# Fitting a nanobody to a chemotaxis protein

The site on this chemotaxis protein poses a mixed chemical problem: its strands display aromatic rings and aliphatic side chains beside lysines and acidic groups. A binder has to cover the oily parts without stranding a charge or an unpaired hydrogen-bonding group.

Target sequence: MKLEGMILDDSDIIQETKTDRGTGQQIQIGKLNLITTNPTSTIEVKIGTDLWNGGEGGKILKQFIGKRMNFEVEYKAFSFGNDEGKHVSLTGFHLFALPESNK

Starting nanobody: QVQLVESGGGLVQAGGSLRLSCAASGRTSGIEADGWFRQAPGKEREFVAVVLVNFLDTDYAHSVKGRFTISRDNAKNTVYLQMNSLKPEDTAVYYCAVEVRLSSGGYYDYWGQGTQVTVSS

This is the structural model for those sequences.
């Protein structure tokens, strides 16, 4: 889906290090704070390690600071299963694709 | 077309520990989440734990929080469930599951055949 918003500054593009508690493996992920209108609000969009790509995702997003635009997101209500044992958890907006880096 | 193979189940005394493994093979590139569910005799299948592949966020059923740990080895496409301080109430068939994003934009869940865990008092 499209989410209209704006990145205000560098501080709204955040890297986090996540550690797997059982294996000790680490990944880098991102968080993006978007300012929306109608109503004015702040929405957190999570960026998985695949799109964050070691910080390169953040560099791309910085090119769009101050630009009101549509971001490609997915509202993830994580759910497993068929008709039995279905579970919904870890909900929120996740970035589905990076904006195109145009000249 | 993901195949899941669970292992590590068995009989254990209360207070003991077991580690379950679930190896994924086939078209694994679309896996976005790994989870564990369990089903005790005469009960509905219930959620145990989940981990998100690209985020490492986790969630647990209240009944296992603090005792069980889900983890993932990305290189092996294997998910683990470390079960500590086991209780007779943990006796169940444990199923691993994965959620896969389809090219059509939807999701499909693949399930293992299950592994029995029996906790004796």
């Amino acid at each position: 889906m499209k989410l209209e918003g704006m990145i205000l500054d560098d501080s709204d593009i955040i890297q986090e290090t996540k550690t797997d508690r059982g294996t000790g493996q680490q990944i880098q992920i991102g968080k993006l704070n978007l300012i929306t209108t109608n109503p004015t609000s702040t929405i957190e969009v999570k960026i998985g390690t695949d799109l964050w790509n070691g910080g390169e995702g953040g560099k791309i997003l910085k090119q769009f600071i101050g630009k009101r635009m549509n971001f490609e997101v997915e509202y993830k209500a994580f759910s497993f299963g068929n008709d039995e044992g279905k579970h919904v958890s870890l909900t929120g907006f996740h970035l589905f694709a990076l904006p195109e880096s145009n000249k | 077309q993901v195949q899941l193979v669970e292992s590590g189940g068995g009989l254990v005394q209360a207070g003991g520990s077991l580690r379950l493994s679930c190896a994924a093979s086939g078209r694994t590139s679309g896996i976005e989440a790994d989870g564990w569910f369990r089903q005790a005799p005469g009960k509905e299948r219930e959620f145990v734990a989940v981990v998100l592949v690209n985020f490492l966020d986790t969630d647990y059923a209240h009944s296992v929080k603090g005792r069980f740990t889900i983890s993932r080895d990305n290189a092996k496409n294997t998910v683990y469930l470390q079960m500590n301080s086991l209780k007779p109430e943990d006796t169940a068939v444990y199923y691993c599951a994965v959620e896969v994003r389809l090219s059509s934009g939807g999701y499909y869940d693949y399930w293992g055949q299950g592994t029995q865990v029996t906790v004796s008092s």

All structures and binding changes here came from a prediction model, and none was measured. Numbering is sequential along each chain, rather than by an antibody scheme. Every swap was made in the nanobody, on the best design so far, called the parent.

## E99→L

The binder's E99, in CDR3, lay against the target's F78 and F80. The leucine variant's predicted affinity increased. L99 kept both contacts and added the target's S79, probably covering the rings without the cost of burying a charge. This design became the parent.

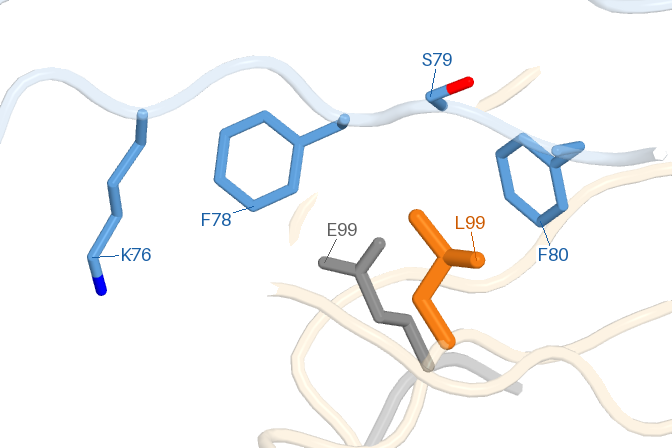
E99→L beside K76, F78, S79 and F80, with the old side chain gray, the new one orange and target residues blue. In every panel, a dashed line is a polar contact in that particular model; the discussion ignores those that don't recur across predictions.

## N54→L/L99→I

In CDR2, N54 rested on the target's T49 and shared a backbone hydrogen bond with it, while L99 covered target residues F78 to F80. Modelling suggested poorer binding. L54 kept the backbone bond but leaned on the target's D50, and I99 retained leucine's partners. An oily group beside a carboxylate may be unfavorable, though neither swap was isolated.

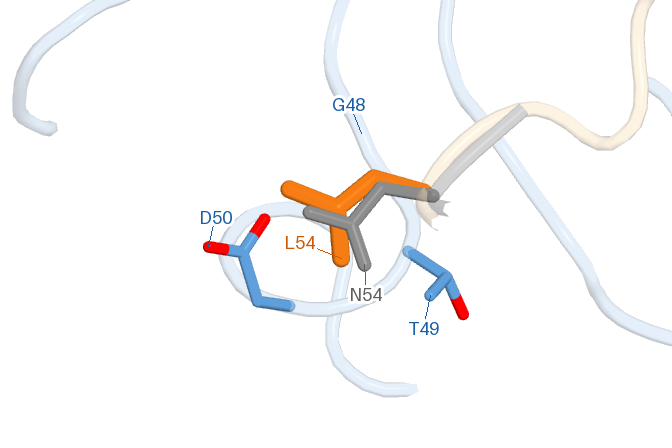
N54→L near the target's G48, T49 and D50.

## L56→Y

L56, in CDR2, nestled among the target's K18, T19, D20 and I27. By the model's reckoning, the tyrosine variant was a weaker binder than the parent. Y56 lost T19, and neighboring F55 lost the target's I29, suggesting that a rigid ring fitted this spot awkwardly.

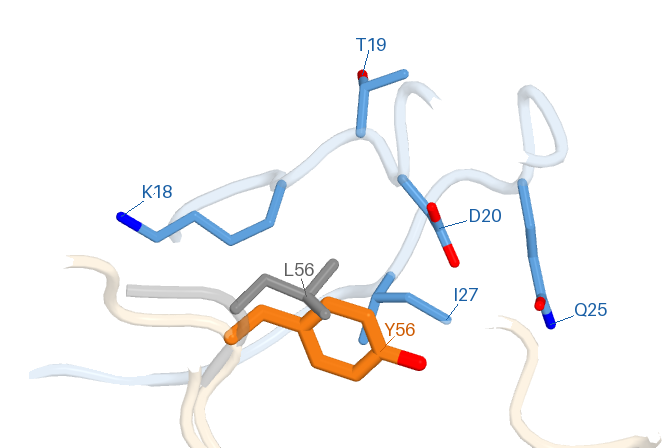
L56→Y among the target's K18, T19, D20, Q25 and I27.

## D57→S/L99→F

D57, in CDR2, formed salt bridges with the target's K18 and K46, and L99 lay along its F78–F80 stretch. With both swaps made, the binder was expected to grip far more loosely. The model could not place it reliably, leaving no contacts to interpret. Lost charge pairing, added bulk or both could have been responsible.

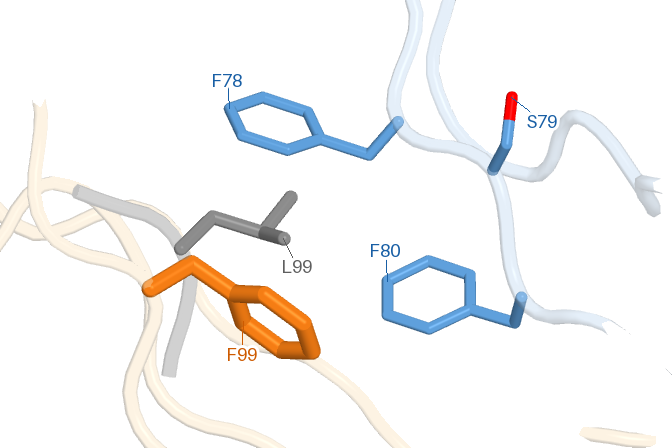
L99→F with the target's F78, S79 and F80.

## N54→Q/Y107→W

N54 met the target's T49, and Y107, in CDR3, touched its F78. These swaps boosted predicted affinity. Q54 kept the backbone bond and added hydrogen bonds to the target's D50 side chain and T49–D50 backbone. W107 spread over the target's K76 and F78 and hydrogen-bonded to the A77 backbone. The longer amide, the larger ring or both may have helped, and the pair was carried forward.

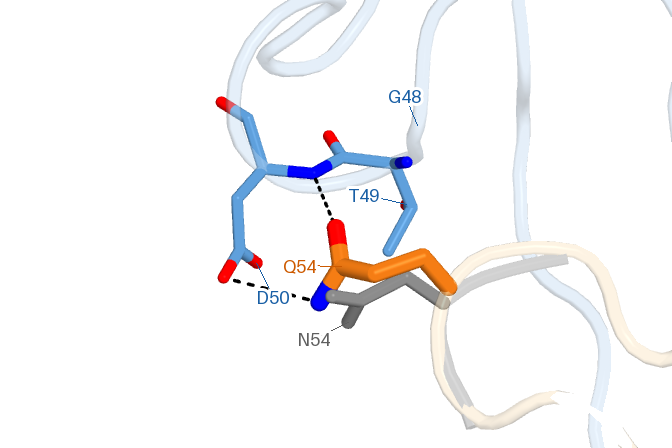
N54→Q near the target's G48, T49 and D50.

## L52→I/Q54→G

L52, in CDR2, touched the target's F78 and L90, while Q54 hydrogen-bonded to its T49 and D50. The resulting design was a weaker predicted hit than the parent. I52 kept leucine's partners, but G54 only grazed the target, making the lost hydrogen bonds the likelier cause.

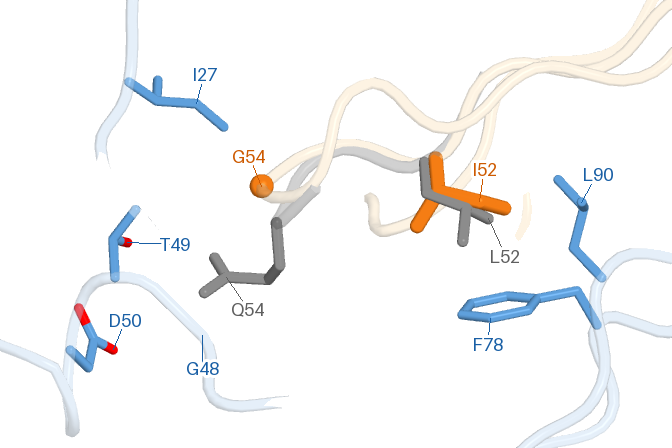
Q54→G and L52→I with the target's I27, G48, T49, D50, F78 and L90.

## E32→Y

E32, in CDR1, made a salt bridge with the target's K76. The tyrosine variant's computed affinity decreased sharply. Y32 reached the target's F78, H94 and F96, hydrogen-bonding to H94, but the salt bridge vanished and the binder's D59 lost the target's S89 and L90. New aromatic contacts apparently could not repay those losses.

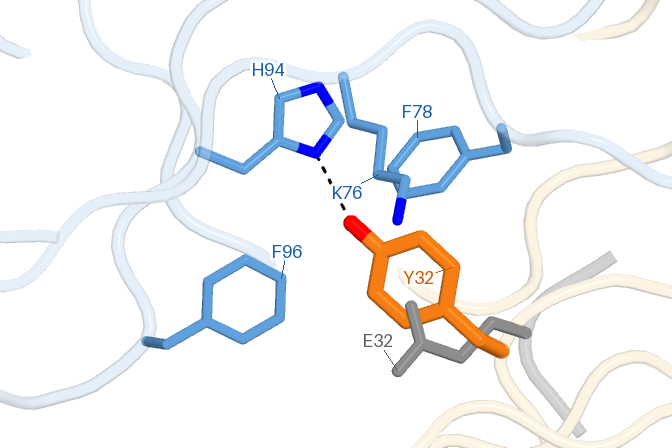
E32→Y among the target's K76, F78, H94 and F96.

## L56→M

L56 sat against the target's K18, T19, D20 and I27. Modelling suggested essentially unchanged binding with methionine. M56 kept those partners and added Q25, so its flexible chain seemed to fit without offering an advantage. The parent stayed as it was.

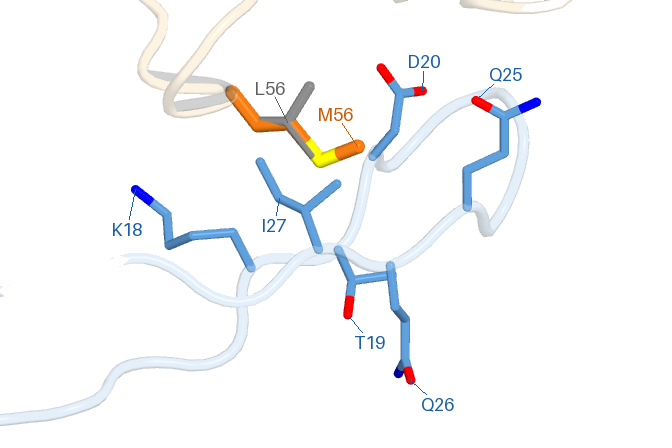
L56→M among the target's K18, T19, D20, Q25, Q26 and I27.

## F55→L/L56→M

F55, in CDR2, touched the target's I29, K46, I47, G48 and H94, with a backbone hydrogen bond to K18; L56 lay beside K18–D20 and I27. The model judged this variant a stronger binder than the parent. L55 kept the hydrogen bond but gave up I47 and H94, and M56 again reached Q25. Because L56→M alone had been neutral, F55→L probably drove the gain, at least alongside methionine, although the contacts did not explain it. Both swaps entered the parent.

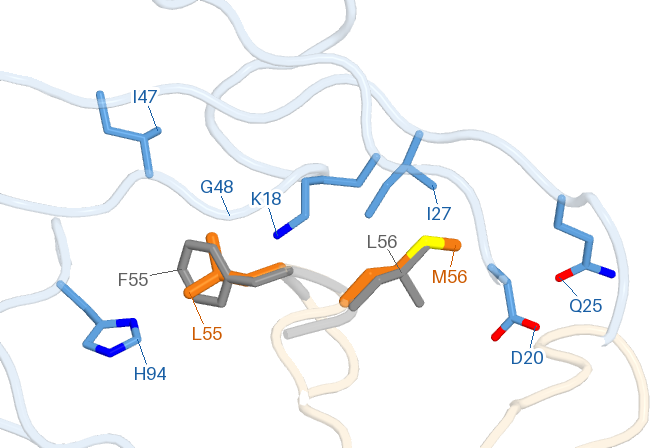
F55→L and L56→M with the target's K18, D20, Q25, I27, I47, G48 and H94.

## D57→S

D57 paired with the target's K18 and K46. With serine there, the binder was expected to hold the target more loosely. S57 found no lasting partner, and L55 lost its backbone bond to K18, suggesting that the acid also steadied the loop. The steeper decline with D57→S/L99→F hinted that phenylalanine had added a penalty, though the parents differed.

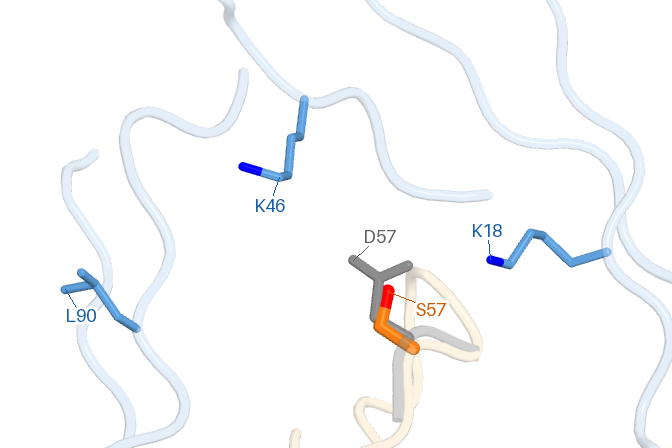
D57→S near the target's K18, K46 and L90.

## G35→L/M56→I

G35, in CDR1, only brushed the target's F80, while M56 contacted its K18–D20, Q25 and I27. These swaps severely compromised predicted affinity. L35 pressed against F80, I56 kept only K18 and I27, and the binder shifted, with its F37 losing the target's F80 and H87. Bulk at 35 or branching near the backbone at 56 may have forced the move.

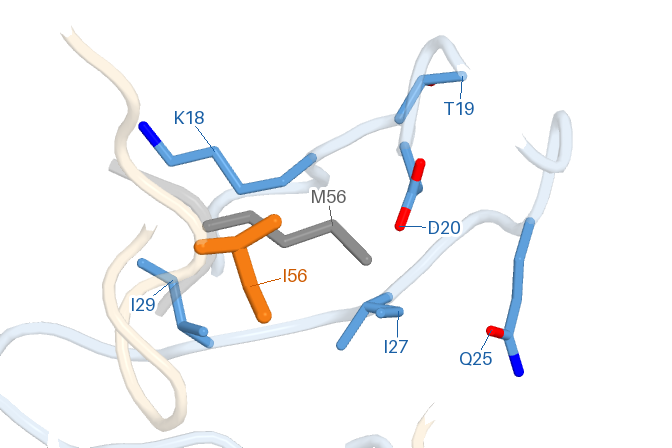
M56→I among the target's K18, T19, D20, Q25, I27 and I29.

## D59→H/R101→Q

D59, in CDR2, hydrogen-bonded to the target's S89 and touched L90; R101, in CDR3, formed a salt bridge with the target's E74 and lay against K76. This design was a much weaker predicted hit than the parent. H59 retained only L90, and Q101 scarcely reached E74. Losing either polar interaction, or both, could explain the drop.

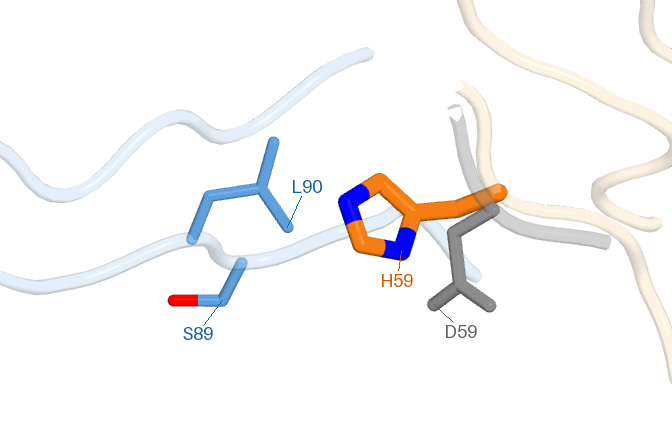
D59→H beside the target's S89 and L90.

## Q54→G/M56→G

Q54 bonded to the target's T49 and D50, and M56 filled the space by its K18–D20, Q25 and I27. The variant's predicted affinity fell steeply, and no dependable binding arrangement emerged. The glycines presumably both removed contact surface and made CDR2 floppier.

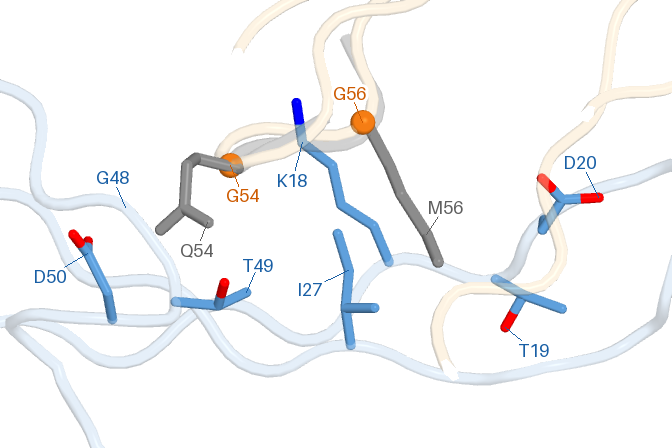
Q54→G and M56→G with the target's K18, T19, D20, I27, G48, T49 and D50.

## L52→I

L52 rested against the target's F78 and L90. The calculation suggested about the same binding with isoleucine, and the parent was retained. I52 touched the same residues, so either shape seemed acceptable. This supported Q54→G as the costly half of the earlier L52→I/Q54→G design.

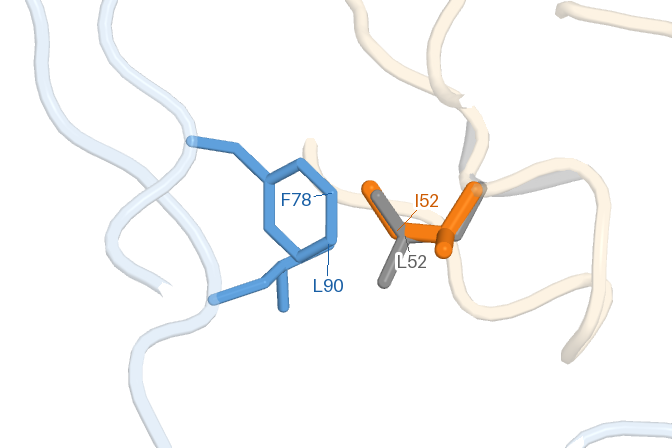
L52→I beside the target's F78 and L90.

## D57→N/W107→F

D57 bridged the target's K18 and K46, while W107 covered its K76–F78 and bonded to the A77 backbone. By the model's reckoning, this variant bound far more weakly than the parent. N57 hardly touched K18, and F107 kept only F78. Asparagine lacks the charge and phenylalanine lacks the indole NH, so both swaps plausibly contributed.

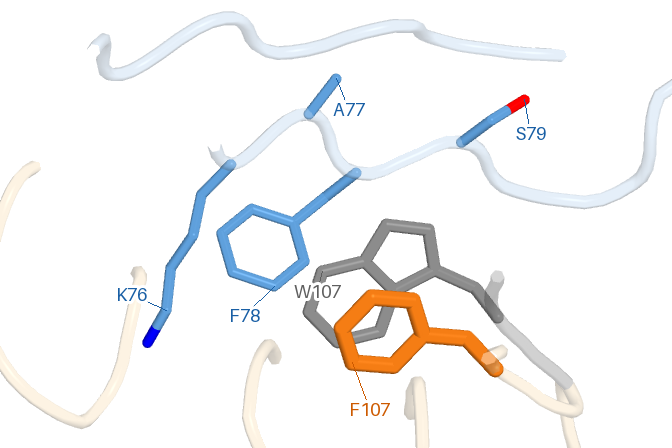
W107→F beside the target's K76, A77, F78 and S79.

## E32→D/V50→N

E32 paired with the target's K76, and V50, in CDR2, sat against its F80 and L90. With these swaps, the binder's modelled grip loosened. D32 touched F78 instead of pairing with K76, while N50 made only glancing contact with F80. The shorter acid may have fallen short, and the amide may have suited its oily surroundings poorly.

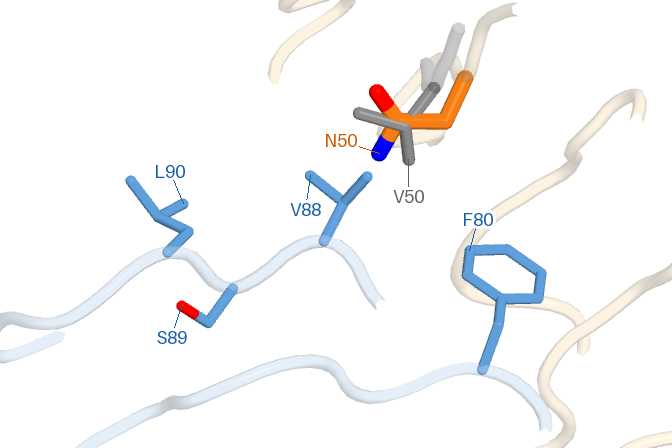
V50→N near the target's F80, V88, S89 and L90.

## L99→Q/W107→Y

L99 covered the target's F78–F80, and W107 its K76–F78. The swaps reduced predicted affinity. Q99 kept F80 and hydrogen-bonded to the S79 backbone, while Y107 merely skimmed E74 and K76. Both positions lost F78, which probably outweighed the new bond.

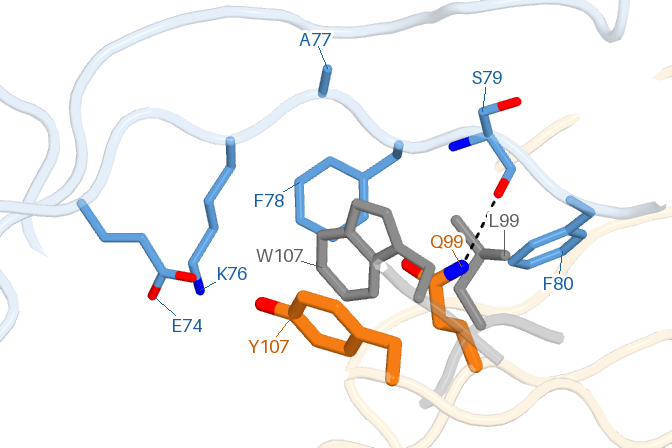
W107→Y and L99→Q along the target's E74, K76, A77, F78, S79 and F80.

## The best design

The best design was the one produced by F55→L/L56→M, carrying N54→Q/F55→L/L56→M/E99→L/Y107→W in all. It was predicted to bind far better than the starting nanobody, with a confidently modelled interface.

Final sequence: QVQLVESGGGLVQAGGSLRLSCAASGRTSGIEADGWFRQAPGKEREFVAVVLVQLMDTDYAHSVKGRFTISRDNAKNTVYLQMNSLKPEDTAVYYCAVLVRLSSGGWYDYWGQGTQVTVSS

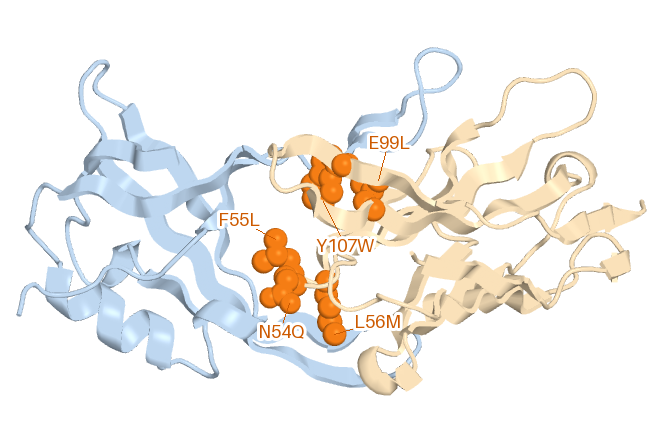
The final complex, with the target pale blue, the binder pale orange and side chains that differ from the start as orange spheres.

## What this target wants

The predictions favored nonpolar cover for the target's F78, F80 and L90: leucine at binder position 99, valine at 50, and leucine or isoleucine at 52, with framework F37 and W111 also resting on F80. Tryptophan at 107 offered both surface and a hydrogen bond to the target's A77 backbone.

Around that patch, they favored complementary charges, with binder E32 facing K76 and binder D57 facing K18 and K46. The binder's R101 against E74 and D59 against S89 also looked worth keeping. In CDR2, the model preferred glutamine at 54 for the target's T49 and D50, leucine over phenylalanine at 55, and leucine or methionine at 56. Support for residues 35, 50, 54, 59, 101 and 107 was less direct, since they changed only in pairs.

The predictions argued against removing the salt-bridging acids, placing tyrosine at 32 or 56, stripping CDR2 side chains to glycine and, more tentatively, crowding F80 from position 35. Extra contacts alone were a poor guide, and the favored designs matched each part of the target in shape and chemistry.